The binder covered a patch of a bacterial OsmC-like protein where a helix ends and a loop leads into a strand, together with a neighboring strand and the loop that follows it.

Target sequence: MQIQASVQSSAAGHQVVVRTDGRASMIDVPGRPGGGSALNGGELLCAALATCYCNDVYREAARRGVIVAQVEVAVEAEFGGRGEPARRITYTARVTSDAPAEVIEALLRETDAVAEVQNTLRAGLAVELRLAPDASAVVS

Starting binder, a 93-residue minibinder: SNLARLTVGERARLIEELMRRTRELMADVRRTGDGGEVDQDMLAQLRVVMRHLQEMRARVGRQDPRAAARRLHIIMIVLRPIAAFLERRRRQQ

Predicted complex (target, then binder):
């Protein structure tokens, strides 16, 4: 499975497109005057972590035959100064179900172990800037 | 709620009705969907619901009435949003 995101931003507008195996959709992220996004990367990172875990709880619950009526996920991240990475990211979740509490606790722990975005951060994956030959464009 | 006060016969009839409704929703997902991830997730949830309903049907009369009521209530909470989503999708086609 391939996942892609692209951003086009200017004073005229801000557009975010995401793709999964070629199927595209847009994320409604407001722009700001002068270019860029009204939402910062840290906010979007926390949203990605919360969304991943939420969807994974539903997936893992289904695999285990657990009925889930609602999932709530809250993510907190602390960032350092300019150019510094997050120092600490923590999250909590609450599940509405008729399953016993110990079943839900096991579900949450086992889901954390297979959470793809969380594991991507835990792995410390290299992020590489690649400069294309046409990286500098001139407006006529 | 009133689910805990159902007789064994009333509960059996509700289980059968929910099984019928769940099968209808599964058919609706297949008929109106494109087989994508949203549809696959809905089908996975509906299969879990169906399995629980089948187990409850097999044990009707031997269940703790309060536990059965809680399970039926949660099932109804899960089914309602799926039904609403499929109704909206049908109106847009």
């Amino acid at each position: 499975m391939q996942i892609q995101a692209s951003v086009q931003s200017s004073a005229a507008g801000h557009q975010v497109v995401v793709r999964t195996d070629g199927r595209a959709s847009m994320i409604d992220v407001p722009g700001r005057p002068g270019g860029g996004s009204a939402l910062n990367g840290g906010e979007l990172l926390c949203a990605a972590l919360a969304t991943c875990y939420c969807n994974d709880v539903y997936r893992e619950a289904a695999r285990r035959g657990v009925i889930v009526a609602q999932v709530e996920v809250a993510v907190e991240a602390e960032f350092g100064g300019r150019g510094e990475p997050a120092r600490r990211i923590t999250y909590t979740a609450r599940v509405t179900s008729d399953a016993p509490a110990e079943v839900i606790e096991a579900l949450l722990r086992e889901t954390d172990a297979v959470a793809e975005v969380q594991n991507t951060l835990r792995a410390g994956l290299a992020v590489e800037l690649r400069l294309a030959p046409d990286a500098s464009a001139v407006v006529s | 709620s009133n689910l805990a006060r159902l007789t064994v016969g009333e509960r059996a009839r509700l289980i059968e009705e929910l099984m019928r409704r769940t099968r209808e929703l599964m058919a609706d997902v297949r008929r109106t969907g494109d087989g994508g991830e949203v549809d696959q997730d809905m089908l996975a949830q509906l299969r879990v619901v169906m399995r629980h309903l089948q187990e409850m049907r097999a044990r009707v009369g031997r269940q703790d009435p309060r536990a059965a009521a809680r399970r039926l209530h949660i099932i109804m909470i899960v089914l309602r949003p799926i039904a609403a989503f499929l109704e909206r999708r049908r109106r847009q086609q």

All structures and outcomes here are predictions, and none was checked by experiment.

At the start, V48 on the binder's second helix rested against target A62 and G65, while H52 hydrogen-bonded to the G65 backbone and touched target I67. On the third helix, R71 formed a salt bridge with target D98, I74 lay across target I67, S97 and D98, I75 met I67, and I77 and V78 met target A69. Each trial edited the binder and was compared with the parent, the best design up to that point.

Trial 1, V48I/R51N/I74K, was computed to be strongly unfavorable. No reliable bound arrangement emerged, so the new contacts could not be read. Lysine put a charge where I74 had covered target I67, a plausible cost, but the three edits could not be separated.

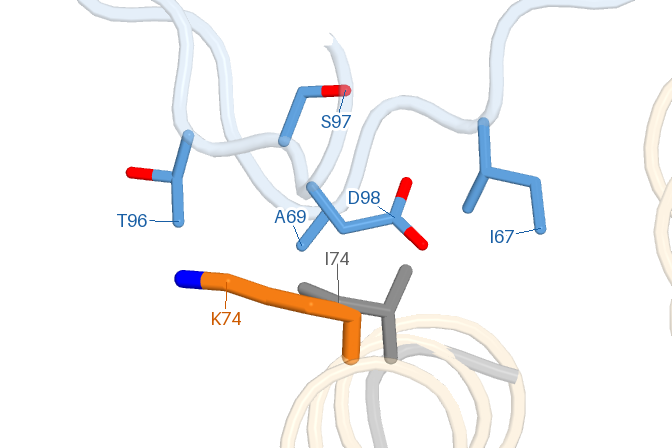
I74K beside target I67, S97 and D98, with the old side chain in gray, the new one in orange and target residues in blue. Each close-up shows one of several predicted models, with close polar atoms joined by dashes; the discussion ignores those that don't recur across predictions.

Trial 2, R71N, was disfavored by the calculation. The salt bridge and packing with target D98 gave way to a hydrogen bond, and the binder shifted on the target. A short, neutral amide seemed a poor substitute for a long, positive side chain facing this acid.

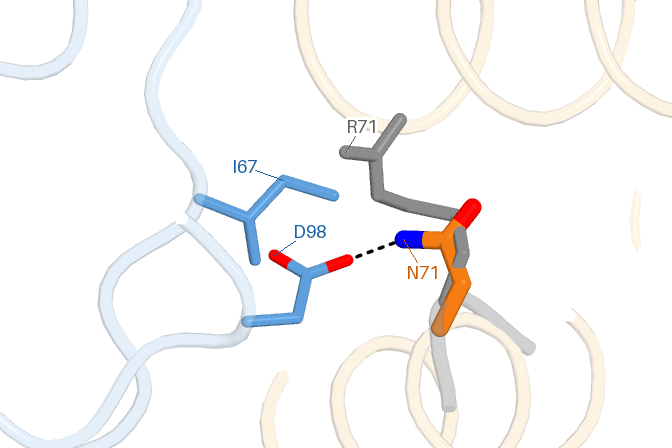
R71N with target I67 and D98.

In trial 3, I77R, the modelled interface improved. Arginine kept the contact that isoleucine had made with target A69 and added a hydrogen bond to target Q70. Its hydrocarbon stem could pack while its tip reached a polar partner, which probably explained the gain. This design became the parent.

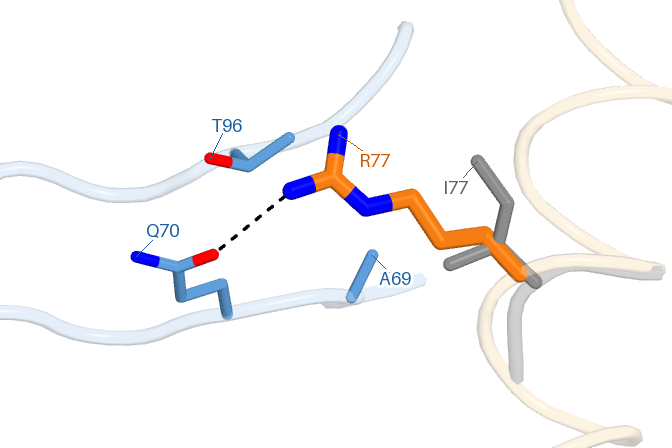
I77R with target A69, Q70 and T96.

Trial 4, R51N/A83G, was predicted to be advantageous. R51 had only grazed target G65, and neither N51 nor either residue at position 83 held a lasting contact. Elsewhere, binder D34 lost a salt bridge to target R23. These changes did not account for the gain, and both edits were carried forward.

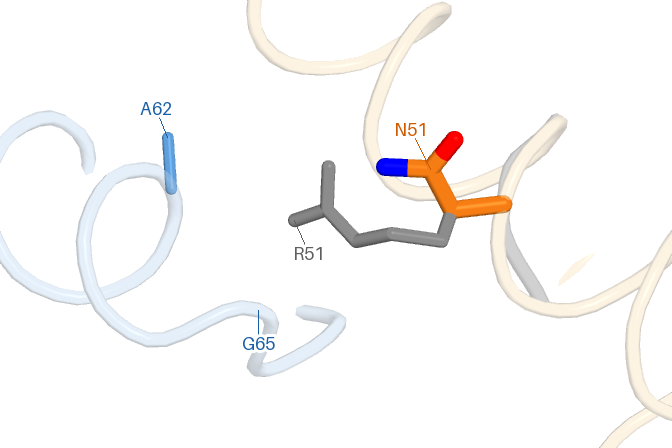
R51N near target A62 and G65.

For trial 5, V48I, the predicted effect was strongly negative. Isoleucine touched target A62 and G65 just as valine had, so the contacts gave no explanation. One possibility was crowding: these small residues let a helix approach closely, leaving little room for an extra carbon.

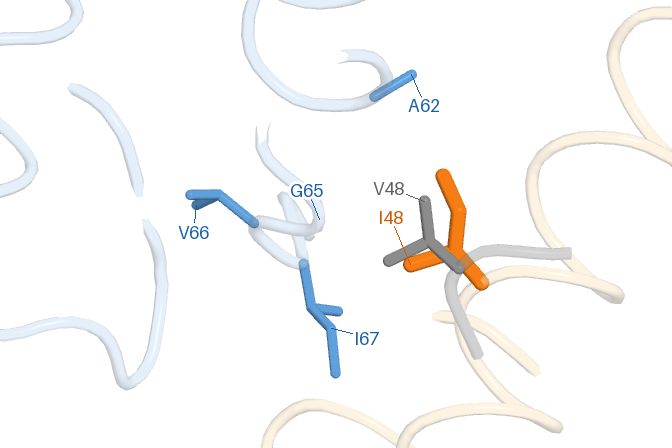
V48I with target A62, G65, V66 and I67.

Trial 6, V48I/V78M, was also heavily disfavored by the calculation. I48 kept the same partners, while M78 lost valine's packing on target A69 and merely brushed target I67 and V68. Since V48I had been so costly alone, methionine's share was uncertain.

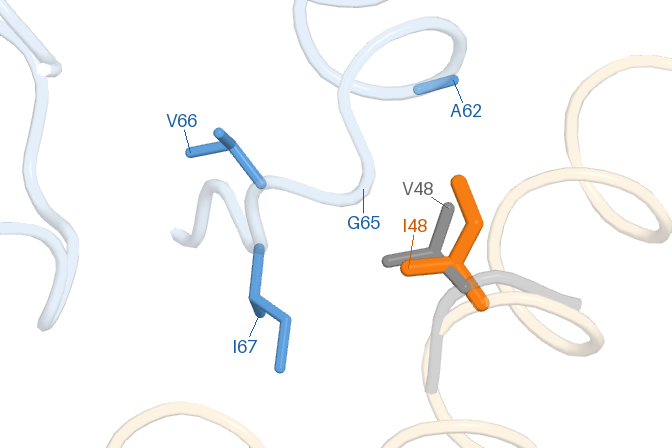
V48I beside target A62, G65, V66 and I67.

Trial 7, R70E/R71V/V78H, was predicted to be severely damaging. The complex could not be modelled with confidence. The edits removed the salt-bridging R71, placed an acid near target D98 and set a polar ring where V78 had met target A69. Any of these could have contributed.

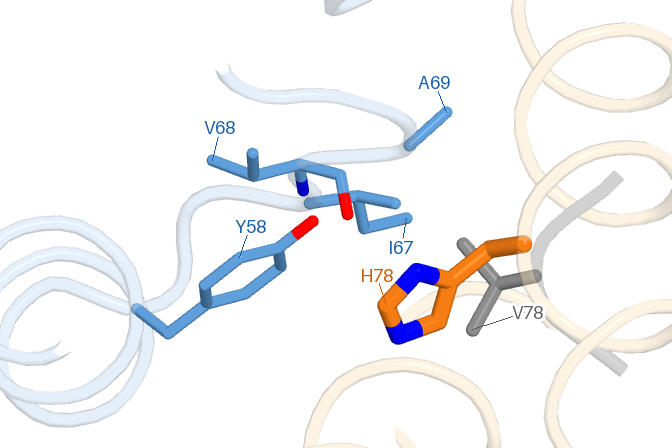
V78H with target Y58, I67, V68 and A69.

With Q45H/I74V in trial 8, the modelled interface deteriorated sharply. H45 settled against target Y58, which glutamine had scarcely reached, while V74 kept target I67 and S97 but lost D98. Shortening this central side chain may have loosened the packing, although the histidine could also have been responsible.

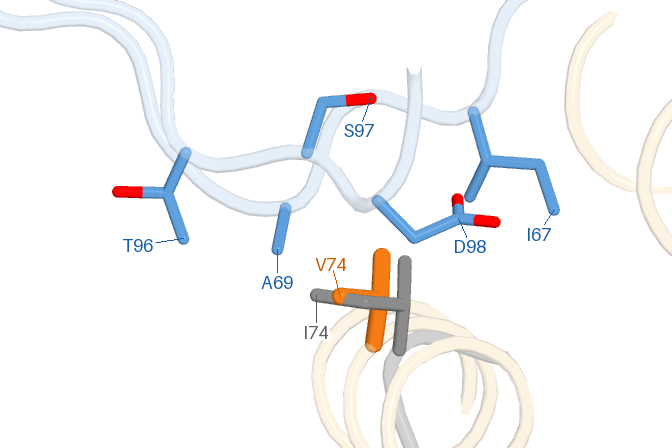
I74V with target I67, S97 and D98.

Trial 9, A44S/R71A/R77M, was computed to be unfavorable. S44, like the alanine before it, only skimmed target A62. A71 still touched target D98 but lost the salt bridge and the contact with target I67. M77 kept target A69 and traded the Q70 hydrogen bond for packing on T96, which binder I74 now also reached. The added packing apparently did not make up for the lost polar links.

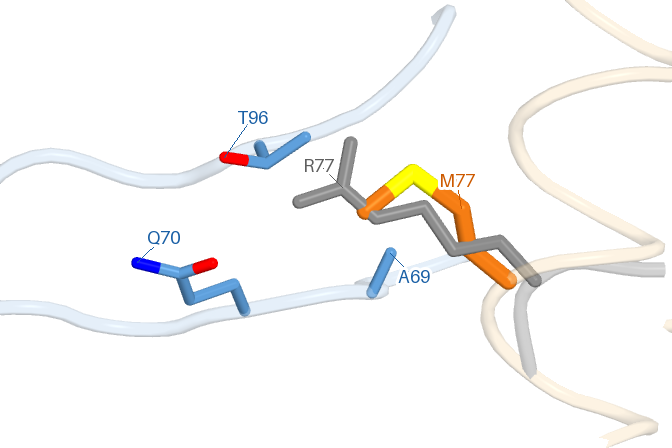
R77M with target A69, Q70 and T96.

The predicted effect of Q54R/I74V/R77I, trial 10, was negative. Position 54 stayed clear of the target. V74 this time kept target I67 and D98 but lost S97, and I77 gave up the hydrogen bond to target Q70. Binder D34 regained its salt bridge to target R23 without rescuing the design. In both trials with V74, valine covered less than isoleucine had.

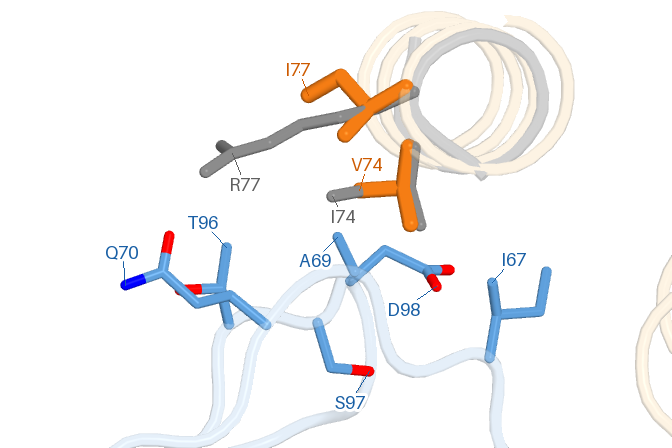
I74V and R77I with target I67, A69, Q70, S97 and D98.

Trial 11, V48I/R70Q/R71I, was strongly disfavored by the calculation. I48 again met target A62 and G65, and Q70 of the binder made only glancing contact with target S97 and D98. I71 lay against D98 with no charge to pair with it, and no longer touched target I67. The design thus combined two changes, a larger residue 48 and a neutral residue 71, that had each been costly alone.

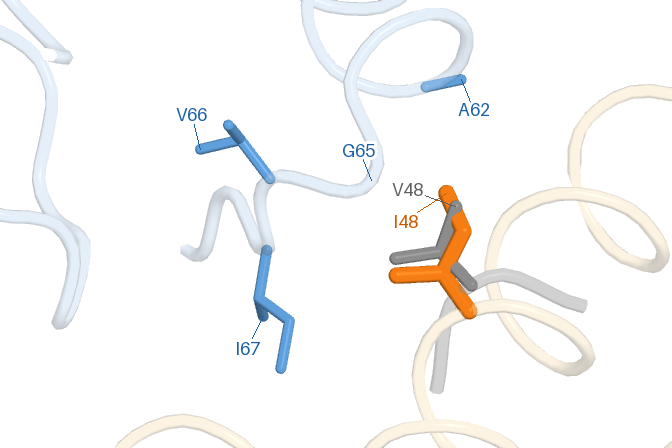
V48I against target A62, G65, V66 and I67.

Trial 12, R5A/E16D/R71K, was computed to be favorable. Positions 5, in a loop, and 16, in the first helix, had no lasting target contact before or after. K71 preserved the salt bridge and packing with target D98 but left target I67, which binder V48 now reached. The slimmer lysine may have let the helices seat better, though its effect was not isolated. All three edits passed into the new parent.

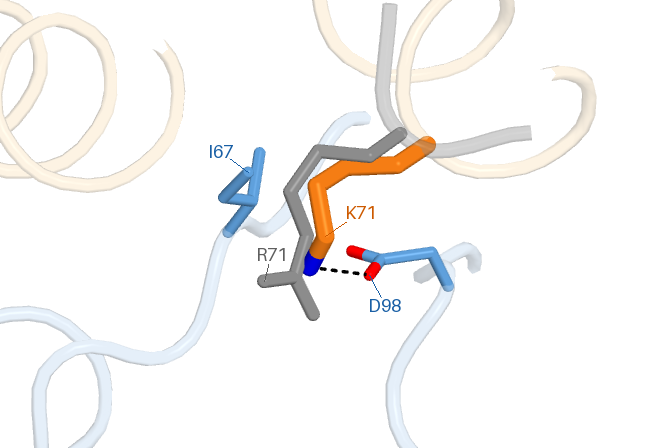
R71K with target I67 and D98.

Trial 13, R77I/P81D, was predicted to be tolerated, with no clear gain or loss. I77 kept target A69 and lost the hydrogen bond to target Q70, while D81 lightly touched A69, where proline had made no lasting contact. Either that bond mattered less in this parent or the second edit offset its loss. The parent was retained.

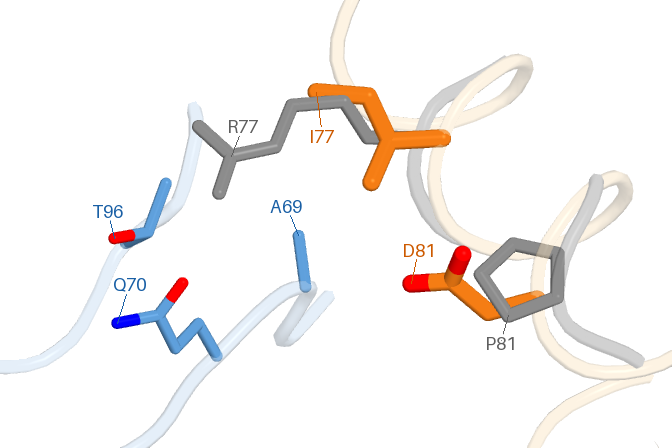
R77I and P81D with target A69, Q70 and T96.

In trial 14, K71Q, the modelled interface deteriorated greatly. Glutamine still lay against target D98 and hydrogen-bonded to it, but the salt bridge was gone. Together with R71N, this single edit suggested that the site needed a positive charge and that a neutral hydrogen bond was not enough.

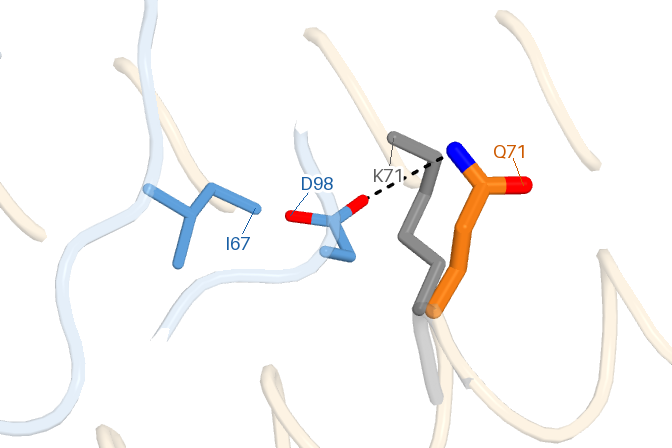
K71Q with target I67 and D98.

Trial 15, K71R/I74L/V78L, was computed to be highly unfavorable. R71 kept the salt bridge and touched target I67 again. In the parent, I74 spanned target I67, A69, T96, S97 and D98, whereas L74 held only the last two. L78 slipped off A69 and just grazed target I67 and V68. Binder V48 also lost I67, while binder D34 paired with target R23. Because arginine had served in earlier parents, the leucines were the likelier cause, suggesting that shape mattered as well as hydrophobicity.

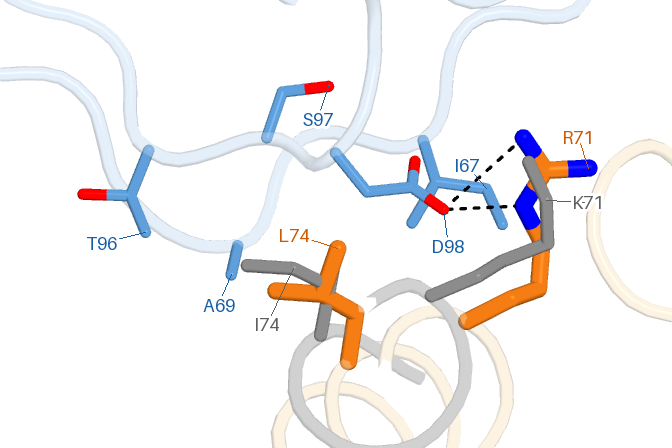
I74L and K71R with target I67, A69, T96, S97 and D98.

Trial 16, R62E, was computed to be essentially neutral. This binder loop position made no sustained target contact with either charge, which fitted the lack of effect. The edit was not kept.

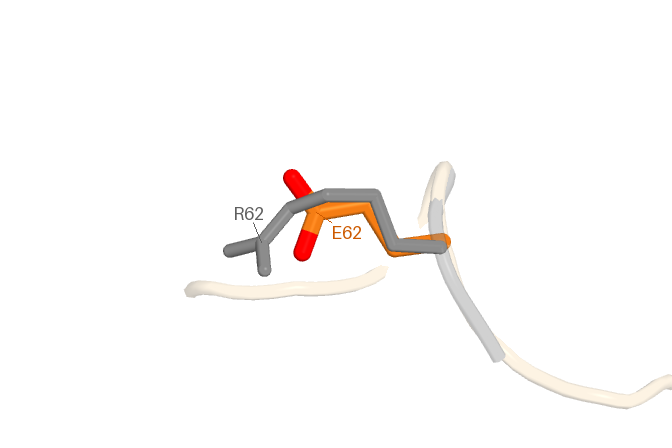
R62E, with no target residue near enough to be drawn.

For trial 17, R62E/H73R/P81D, the predicted effect was negligible. Positions 62 and 73 remained out of contact, and D81 again only brushed target A69. The edits lay outside the main interface or at its rim, and the parent stood.

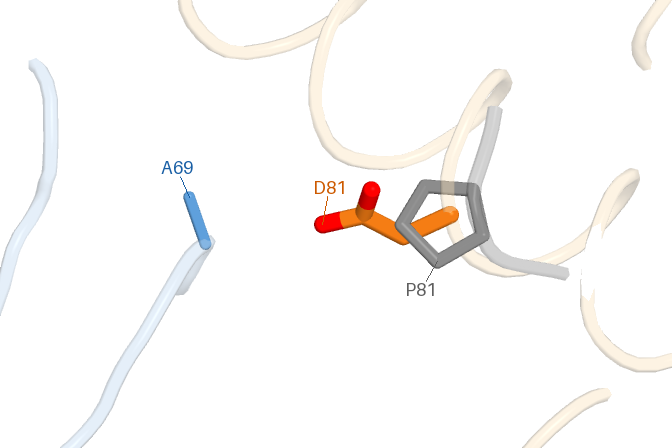
P81D beside target A69.

The best design overall came from trial 12 and carried R5A/E16D/R51N/R71K/I77R/A83G. Its interface was modelled with confidence and was predicted to be far better than that of the start.

Final sequence: SNLAALTVGERARLIDELMRRTRELMADVRRTGDGGEVDQDMLAQLRVVMNHLQEMRARVGRQDPRAAARKLHIIMRVLRPIGAFLERRRRQQ

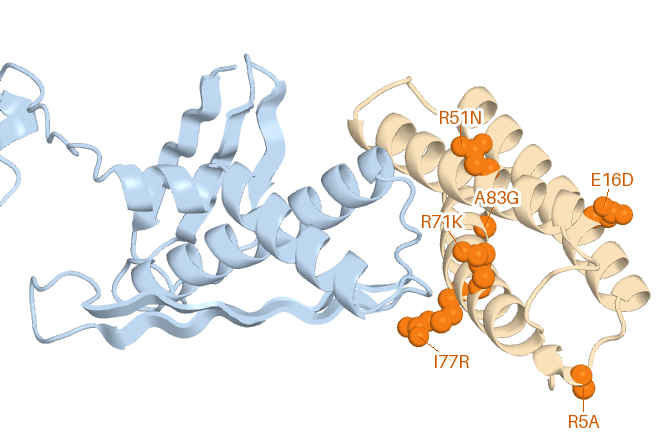
The final complex, with the target in pale blue, the binder in pale orange and the side chains that differ from the start as orange spheres.

Against this target, the predictions favored closely fitted hydrophobic side chains flanked by polar links. Binder position 48 did best as valine against target A62, G65 and I67, and position 74 as isoleucine spanning target I67, A69 and T96 to D98. Valine was preferred at 78, against target A69, although its replacements, like those at 74, were only tried alongside other edits. H52, bonded to the target G65 backbone, and I75, on target I67, belonged to the interface but were never varied.

At position 71 the calculation favored lysine or arginine, paired with target D98. Arginine at 77, touching target A69 and bonding to Q70, was helpful but less essential. The changes to avoid, by these predictions, were isoleucine at 48, a neutral residue at 71 and, less certainly, a shorter, charged or differently branched side chain at 74 or a bulkier one at 78.